# A nanobody against Spiroplasma holo-[acyl-carrier-protein] synthase, swap by swap

Our target is holo-[acyl-carrier-protein] synthase from Spiroplasma: MKNVGIDIIEINRMQLKPEFIKRYLSQEEWKEFQTLATEFSKKQFLASKWALKEAIYKALPSEHLVFDQINITENEYGQPTVKIKDYQISLSLSHNQTNVVAIAICH

Our starting binder is this nanobody, numbered sequentially along its chain: EVQLVESGGGLVQPGGSLTLSCAASGFTFDYYNMAWYRQAPGKKRELVAGIDPIGSTLYADSVKGRFTISRDNAKNSVYLQMNSLRAEDTAVYYCAASEGSLSRLRTTADYWGQGTLVTVSS

The predicted pose of the binder on its target:
């Protein structure tokens, strides 16, 4: 049985306070966040991770997941990936200048 | 110490409106999801509405289009505007807060208020 999660996030609503960001990013994502040069790229990065993590949680509703415990990486094709237990999860993300949309499918 | 204090409950006629308020203290309000739950006599507590730190919302199907959740981060307050009230909306309404995913509210919250009674009756 497939479980699907989708979420949309408005980039401009992201707050760039460190205490806020650390609640939602893993340690590895926080390190990557700190390499970003512009306020917009920081907000887009944070919105992207937020949308993906909301989508993942919606696809796995029985799991007790929190954002900073979810680490999203990229595969060799630049696609977002995540490892949670033995789940097979497919992720996709799209954005424009104002919104990010994310989908997660648990096979 | 975390405190969530509800107010605005009372008796209202079917079709009427009521606004619930919740004042929060003891945590950094801006970083938490806020929610309203309700529990009718003999029923399990159910999620009514939730709102995350950036304003994304979710609603129970039974209240969509009638209830609106909002938050005021400057006042550390969350509100529930209830319109077109029905007898089935009679319940104790609880303010709640949680970290993490907005969707986590469908299963639990981290902090709870004492509740305010809403009675919808002729």
């Amino acid at each position: 049985m497939k479980n699907v999660g989708i979420d949309i996030i408005e980039i401009n609503r992201m707050q760039l306070k460190p205490e806020f960001i650390k609640r939602y990013l893993s340690q590895e994502e926080w390190k990557e966040f700190q390499t970003l040069a512009t306020e917009f790229s920081k907000k887009q990065f944070l919105a992207s991770k937020w949308a993906l993590k909301e989508a993942i949680y919606k696809a796995l509703p029985s799991e007790h997941l929190v954002f900073d415990q979810i680490n999203i990486t990229e595969n060799e094709y630049g696609q977002p990936t995540v490892k949670i237990k033995d789940y097979q999860i497919s992720l996709s993300l799209s954005h424009n200048q104002t919104n990010v949309v994310a989908i997660a499918i648990c096979h | 110490e975390v405190q969530l204090v509800e107010s605005g409950g009372g008796l209202v006629q079917p079709g009427g409106s009521l606004t619930l308020s919740c004042a929060a203290s003891g945590f950094t309000f801006d970083y938490y999801n806020m929610a309203w739950y309700r529990q009718a006599p003999g029923k399990k507590r159910e999620l009514v509405a939730g709102i995350d730190p950036i304003g994304s919302t979710l609603y129970a199907d039974s209240v969509k289009g009638r209830f609106t959740i909002s938050r005021d981060n400057a006042k550390n307050s969350v509100y529930l505007q209830m319109n077109s009230l029905r007898a089935e909306d009679t319940a104790v309404y609880y303010c709640a807060a949680s970290e993490g995913s907005l969707s986590r509210l469908r299963t639990t919250a981290d902090y709870w208020g004492q509740g305010t009674l809403v009675t919808v009756s002729s």

Nothing here is measured in a lab: every structure and every outcome is a computed prediction.

## The binder's CDR loops

We begin in the binder's CDR2 with I54->Y. The starting design cannot be placed reliably on the target, so we cannot say what I54 touches. Assuming the binder acquires this tyrosine, the complex is predicted to be less stable. The variant has no dependable placement either, which leaves no contacts to explain the loss. The start remains the running best.

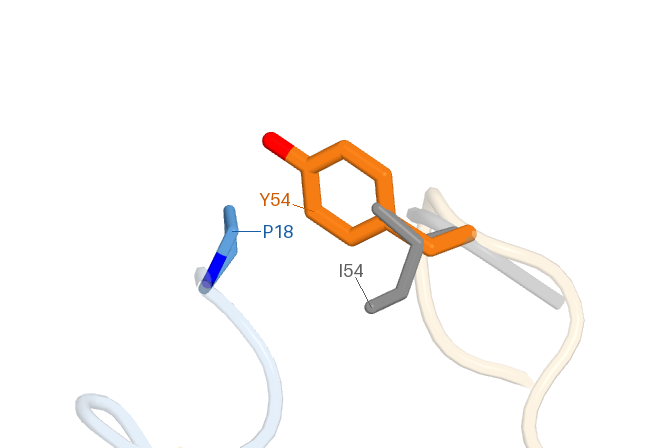
I54->Y, with the old binder laid onto the new pose, the old side chain in gray, the new one in orange and target P18 in blue. Here and below, any dashes link polar atoms that lie close in one sampled model; the text counts only contacts that most of the models share.

Round two takes us to CDR3, where E99->A trims a glutamate, its partners also unknown, to a methyl group. The binder bearing this swap underperforms the running best in the prediction. Its position is still uncertain. Perhaps the charge or the reach of glutamate is useful, but this round cannot tell us, and E99 stays.

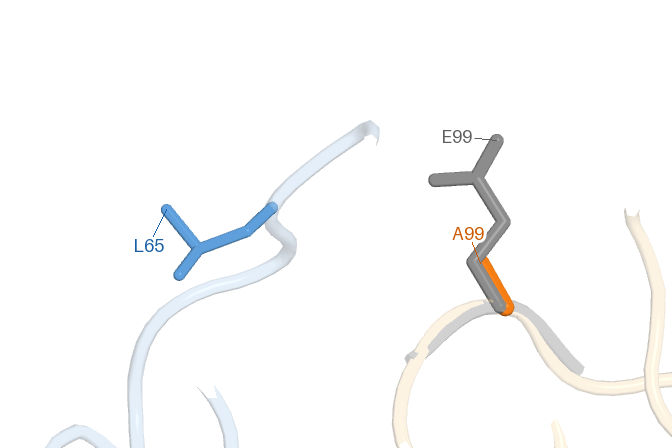
E99->A and target L65, with the old binder laid onto the new pose.

Next door, G100->L adds a branched, hydrophobic side chain to a residue for which we again have no trustworthy contacts. For this variant, the interface is predicted to bind worse. No clear binding mode emerges. Glycine permits backbone shapes that leucine disfavors, so the loop may need that freedom, though this is only a guess. We keep G100.

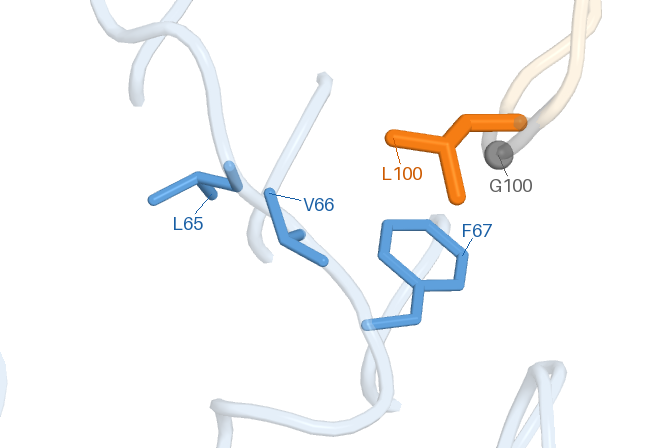
G100->L, shown with target L65, V66 and F67.

In round four, D30->E lengthens an acidic side chain in CDR1 by one carbon. What the aspartate touches is unknown. With the running best as the baseline, the swap raises predicted affinity for the target. The binder now takes a well-defined position, with its E30 forming a salt bridge to K17 in a target loop. The charge is unchanged, so the likely benefit is reach: glutamate can carry its carboxylate closer to the lysine. This becomes the running best.

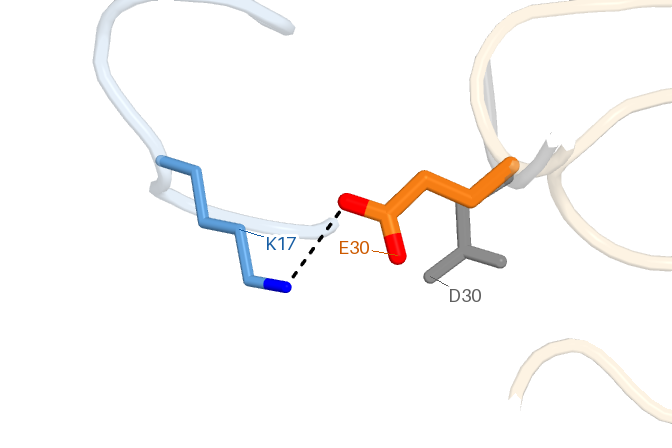
D30->E, shown with target K17.

## CDR2 and CDR3 along target W50, E54 and Y57

Round five is I54->F. In the running best, binder I54 nestles against target I9, R13, M14 and W50, and makes a backbone hydrogen bond to R13. If the binder takes on phenylalanine here, the complex is expected to be far less stable. The defined placement disappears. A rigid ring may be hard to accommodate in this particular binder, but we have no reliable new contacts to check that against. The swap is set aside.

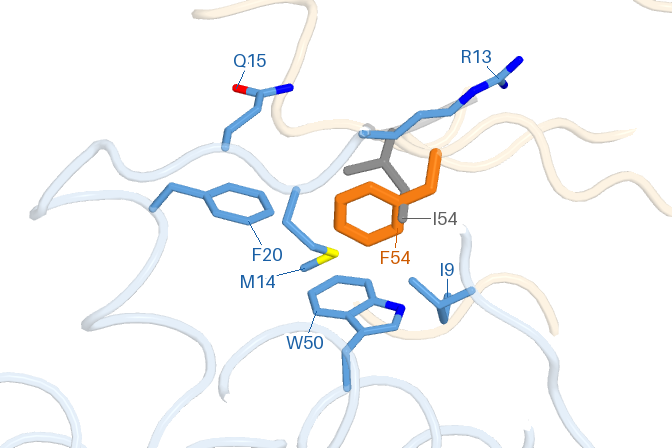
I54->F among target I9, R13, M14, Q15, F20 and W50.

Now consider L102->M in CDR3, where the leucine makes a backbone hydrogen bond to target E54. The binder bearing methionine is predicted to fall short of the running best. M102 only grazes target E54, and the hydrogen bond is gone. A side chain can influence where its own backbone sits, so the more flexible methionine may hold this part of the loop less well. We retain L102.

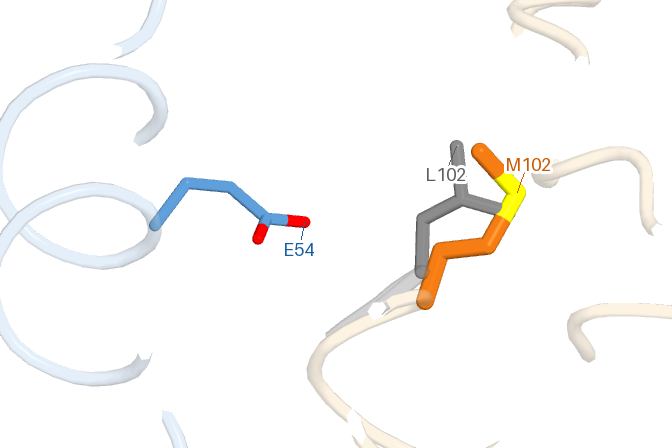
L102->M, shown with target E54.

Round seven pairs G55->E in CDR2 with R104->W in CDR3. The glycine just brushes target R13, while the arginine lies against target Y57. For this double variant, the modelled interface binds worse.

Binder E55 finds no lasting partner, despite the positive charge of target R13. Binder W104 contacts target Y57 and H64, but binder L102 loses its backbone hydrogen bond to target E54. That loss echoes the previous round and may be the cause, although we cannot assign it to either swap. Neither is carried forward.

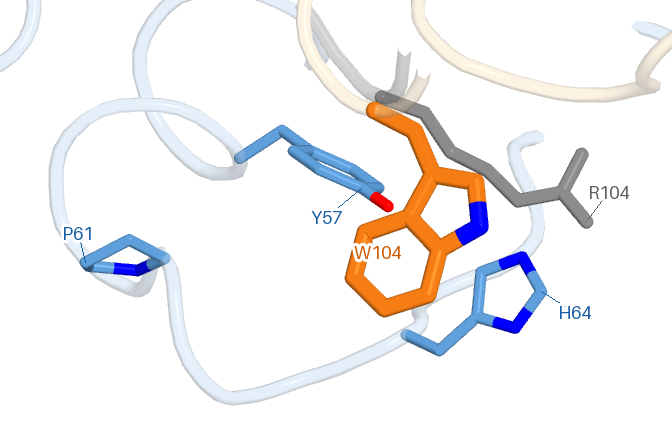
R104->W, shown with target Y57, P61 and H64.

Round eight combines I54->F with R104->K. Going in, binder I54 still sits against target I9, R13, M14 and W50, and binder R104 against target Y57. Relative to the running best, the pair raises predicted affinity.

Binder F54 keeps the isoleucine's partners and the backbone bond to target R13, and also reaches target F20, a natural neighbor for an aromatic ring. Binder K104 only skims target Y57, while binder S103 gains backbone and side-chain hydrogen bonds to target E54. Binder D52 no longer sits close to the like charge of that glutamate, and binder P53 loses contact with target W50.

Remember that phenylalanine alone fares very badly in round five. The only difference is K104, so the lysine changes how F54 is received, perhaps by letting the loops settle differently. We do not know what lysine would do alone. Both swaps enter the running best.

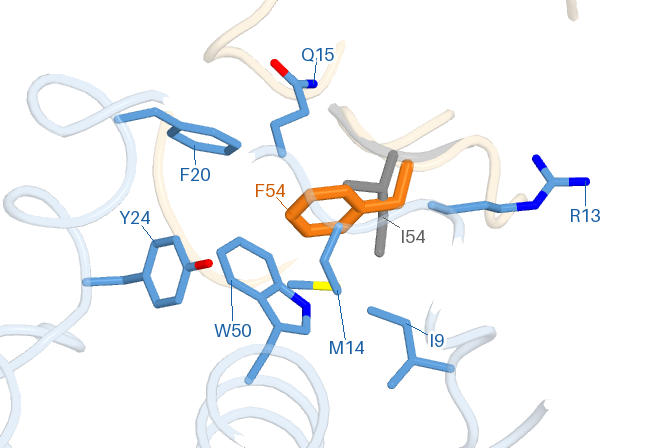
I54->F among target I9, R13, M14, Q15, F20, Y24 and W50.

Next come two CDR2 swaps, P53->D and F54->H. The proline rests on target F20, and the phenylalanine meets target I9, R13, M14, F20 and W50. Assuming the binder acquires both, the complex is predicted to be much less stable. The binder can no longer be placed with confidence. A charge and a polar ring probably suit this largely hydrophobic patch poorly, and losing proline may loosen the loop. We cannot separate those effects, and both swaps are dropped.

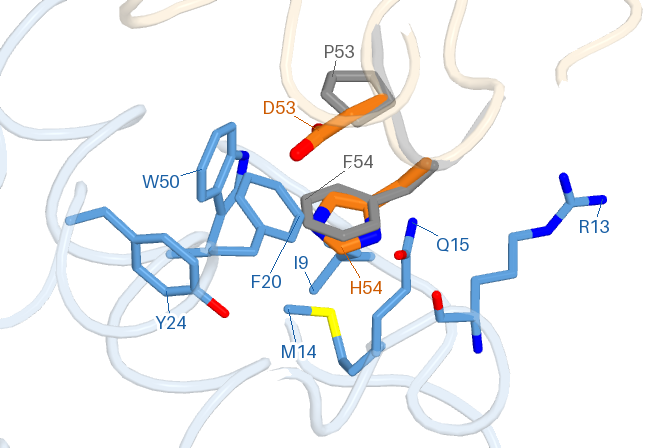
P53->D and F54->H, with the variant laid onto the earlier design's pose, among target I9, R13, M14, Q15, F20, Y24 and W50.

## Around target Y57 and F20

Round ten is S101->I in CDR3. This serine hydrogen-bonds to target E54 and tucks against target Y57 and F67. The binder bearing isoleucine underperforms the running best by a wide predicted margin, and its position becomes uncertain. Aromatic neighbors might seem to invite a hydrophobic residue, but isoleucine removes the hydroxyl and adds bulk beside the backbone. Either could be the problem, and S101 stays.

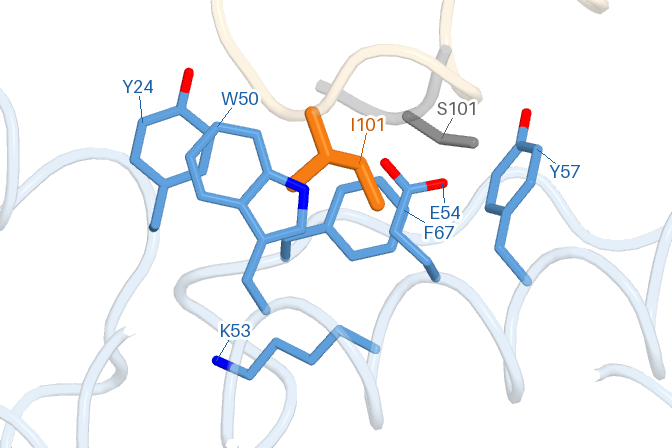
S101->I, shown with target Y24, W50, K53, E54, Y57 and F67.

What about S101->W? It puts a large aromatic ring system where serine meets target E54, Y57 and F67. For the tryptophan variant, the interface is predicted to bind far worse. There is no reliable pose in which to look for ring stacking. Tryptophan can donate a hydrogen bond, but from much farther out than serine, and it may simply not fit. The running best is unchanged.

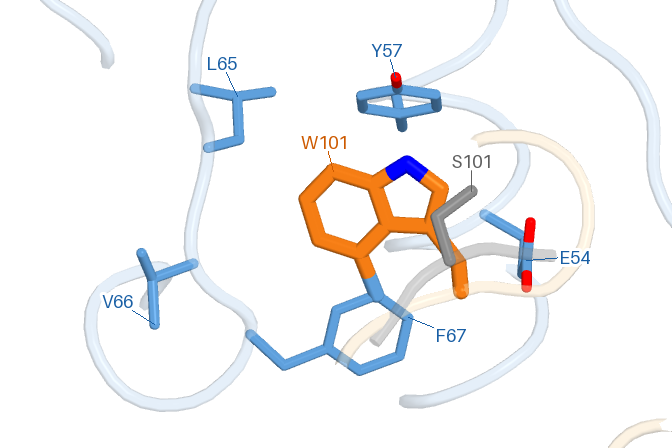
S101->W, shown with target E54, Y57, L65, V66 and F67.

Round twelve introduces F54->V and S103->V together. Binder F54 occupies the patch around target F20 and W50, while binder S103 hydrogen-bonds to target E54 and leans on target Y57. Against the running best, the pair sharply lowers predicted affinity. No clear docking arrangement survives. One valine may underfill the hydrophobic patch, and the other puts a nonpolar group beside a charge, but either could account for the result. We keep neither.

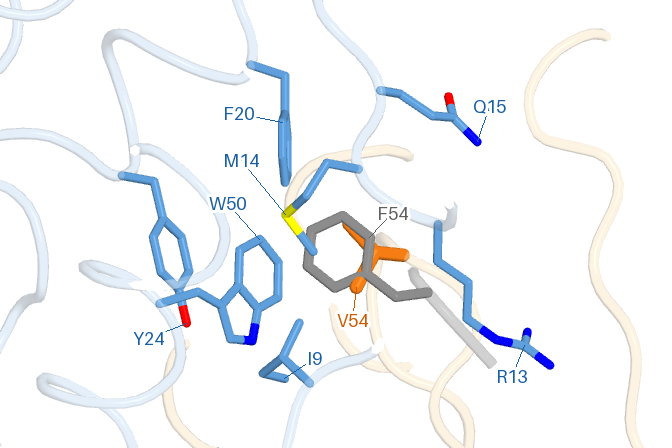
F54->V among target I9, R13, M14, Q15, F20, Y24 and W50.

Now take S103->E on its own, replacing that same serine, with its hydrogen bonds to target E54 and its contact with target Y57. Once the binder acquires this glutamate, the complex is expected to be more stable.

Binder E103 lies against target Y57 and extends to target K58. The serine's hydrogen bonds are gone, and binder D52 is back near the negative charge of target E54, so the gain comes despite apparent costs. A long, acidic side chain near a lysine is a plausible explanation, though no salt bridge is seen. E103 joins the running best.

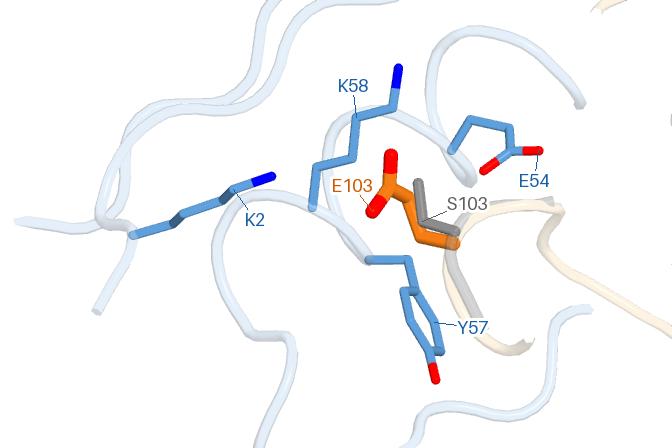
S103->E, shown with target K2, E54, Y57 and K58.

Round fourteen is S101->L, at the serine that still bonds to target E54 beside target Y57 and F67. The binder bearing leucine is computed to perform far below the running best, and it has no settled position. Leucine branches farther from the backbone than isoleucine does, so the branch point alone is unlikely to explain round ten. Size and the missing hydroxyl both remain candidates, and we keep serine.

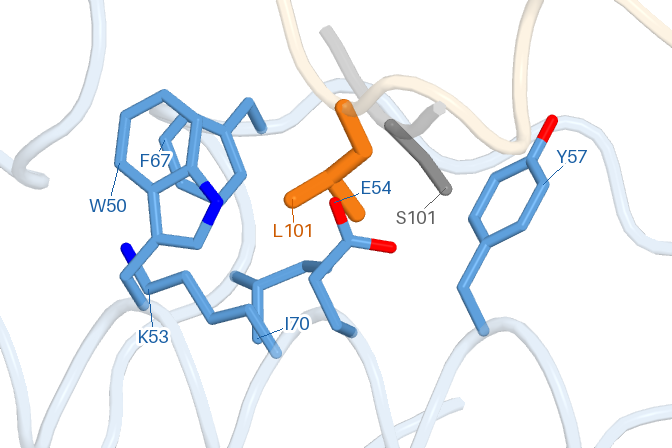
S101->L, shown with target W50, K53, E54, Y57, F67 and I70.

Over in CDR1, we have Y31->N. The tyrosine hydrogen-bonds to target E19 and lies across E19, F20 and R23 on a target helix. For the asparagine variant, the predicted interface binds much worse. Its placement is too uncertain to read contacts from. Asparagine can form hydrogen bonds, but it probably lacks the reach and broad surface needed to cover this stretch of helix. Y31 stays.

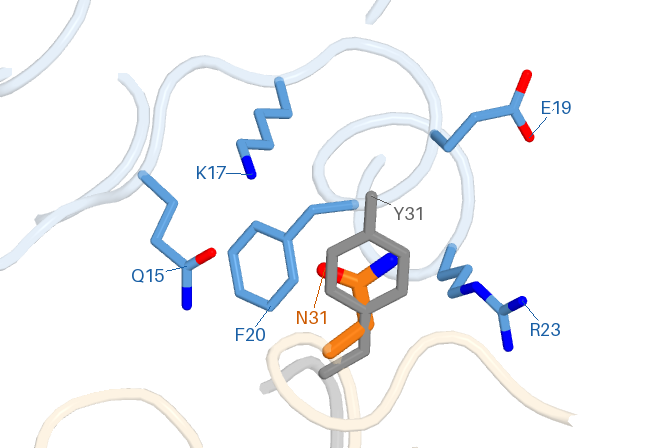
Y31->N, shown with target Q15, K17, E19, F20 and R23.

## The neighbors of target E54

Round sixteen, S101->Y, puts a hydroxyl-bearing ring in place of the serine that contacts target E54, Y57 and F67. With the running best as the baseline, tyrosine greatly lowers predicted affinity. The binder loses its defined position. Having a hydroxyl is evidently not enough, presumably because tyrosine holds it at the far end of a bulky ring. We leave this swap behind.

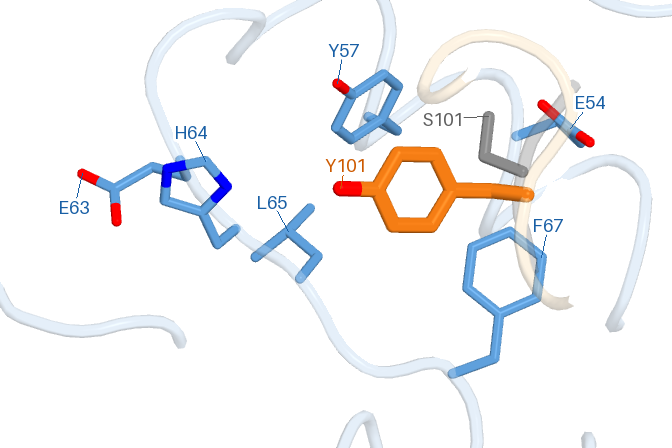
S101->Y, shown with target E54, Y57, E63, H64, L65 and F67.

With S101->M, a flexible, unbranched chain takes the serine's place beside target E54, Y57 and F67. Assuming the binder acquires methionine, the modelled complex is far less stable. Again there are no trustworthy contacts, and serine stays. Every replacement tried here is larger than serine, and none can reproduce its short hydrogen bond. The site probably needs smallness, that bond, or both.

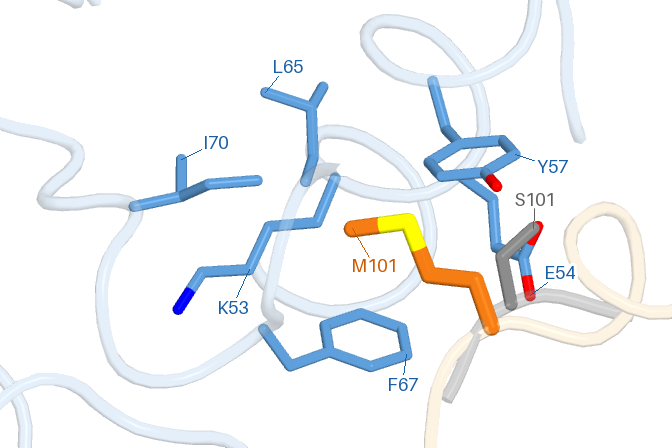
S101->M, shown with target K53, E54, Y57, L65, F67 and I70.

Round eighteen is D52->N in CDR2, where the aspartate sits close to another acid, target E54. The binder bearing asparagine is predicted to outperform the running best. N52 makes only glancing contact with target W50 and E54. Asparagine keeps roughly the same shape without the charge, so the likely gain is relief from repulsion. We carry it forward.

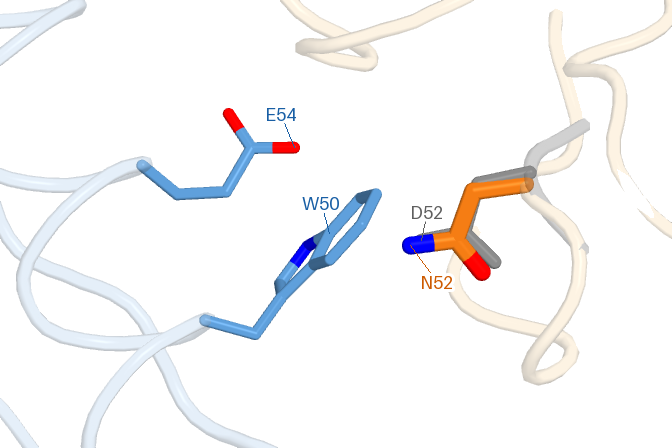
D52->N, shown with target W50 and E54.

## The whole interface

The overall best design carries D30->E, D52->N, I54->F, S103->E and R104->K. It is predicted to bind far better than the start, with a confidently modelled interface.

Here is its sequence: EVQLVESGGGLVQPGGSLTLSCAASGFTFEYYNMAWYRQAPGKKRELVAGINPFGSTLYADSVKGRFTISRDNAKNSVYLQMNSLRAEDTAVYYCAASEGSLEKLRTTADYWGQGTLVTVSS

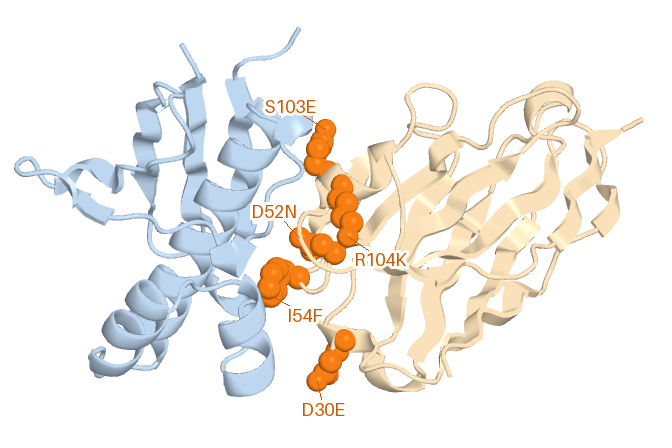
The whole final complex, with the target in pale blue, the binder in pale orange and the side chains that differ from the start as orange spheres.

So what does this target want from a binder? In CDR1, the predictions favor glutamate at position 30, long enough to reach target K17, and tyrosine at 31, spread across target E19, F20 and R23.

In CDR2, they favor a neutral residue at 52 near target E54, and a hydrophobic surface beside it: P53 against target F20, and F54 against target R13, M14, F20 and W50. That phenylalanine is favored only in the company of binder K104, so treat them as a pair.

In CDR3, they favor E99, which forms a salt bridge with target R23 in the final model, and glycine at 100. Position 101 is best left as a small serine, bonded to target E54 beside target Y57 and F67. Leucine at 102 preserves a backbone bond to target E54, glutamate at 103 reaches target Y57 and K58, and lysine at 104 rests on target Y57.

The predictions argue against bulk at binder position 101, a short side chain at 31, making 53 and 54 polar together, a negative charge at 52, and changes that cost L102 its backbone bond to the target.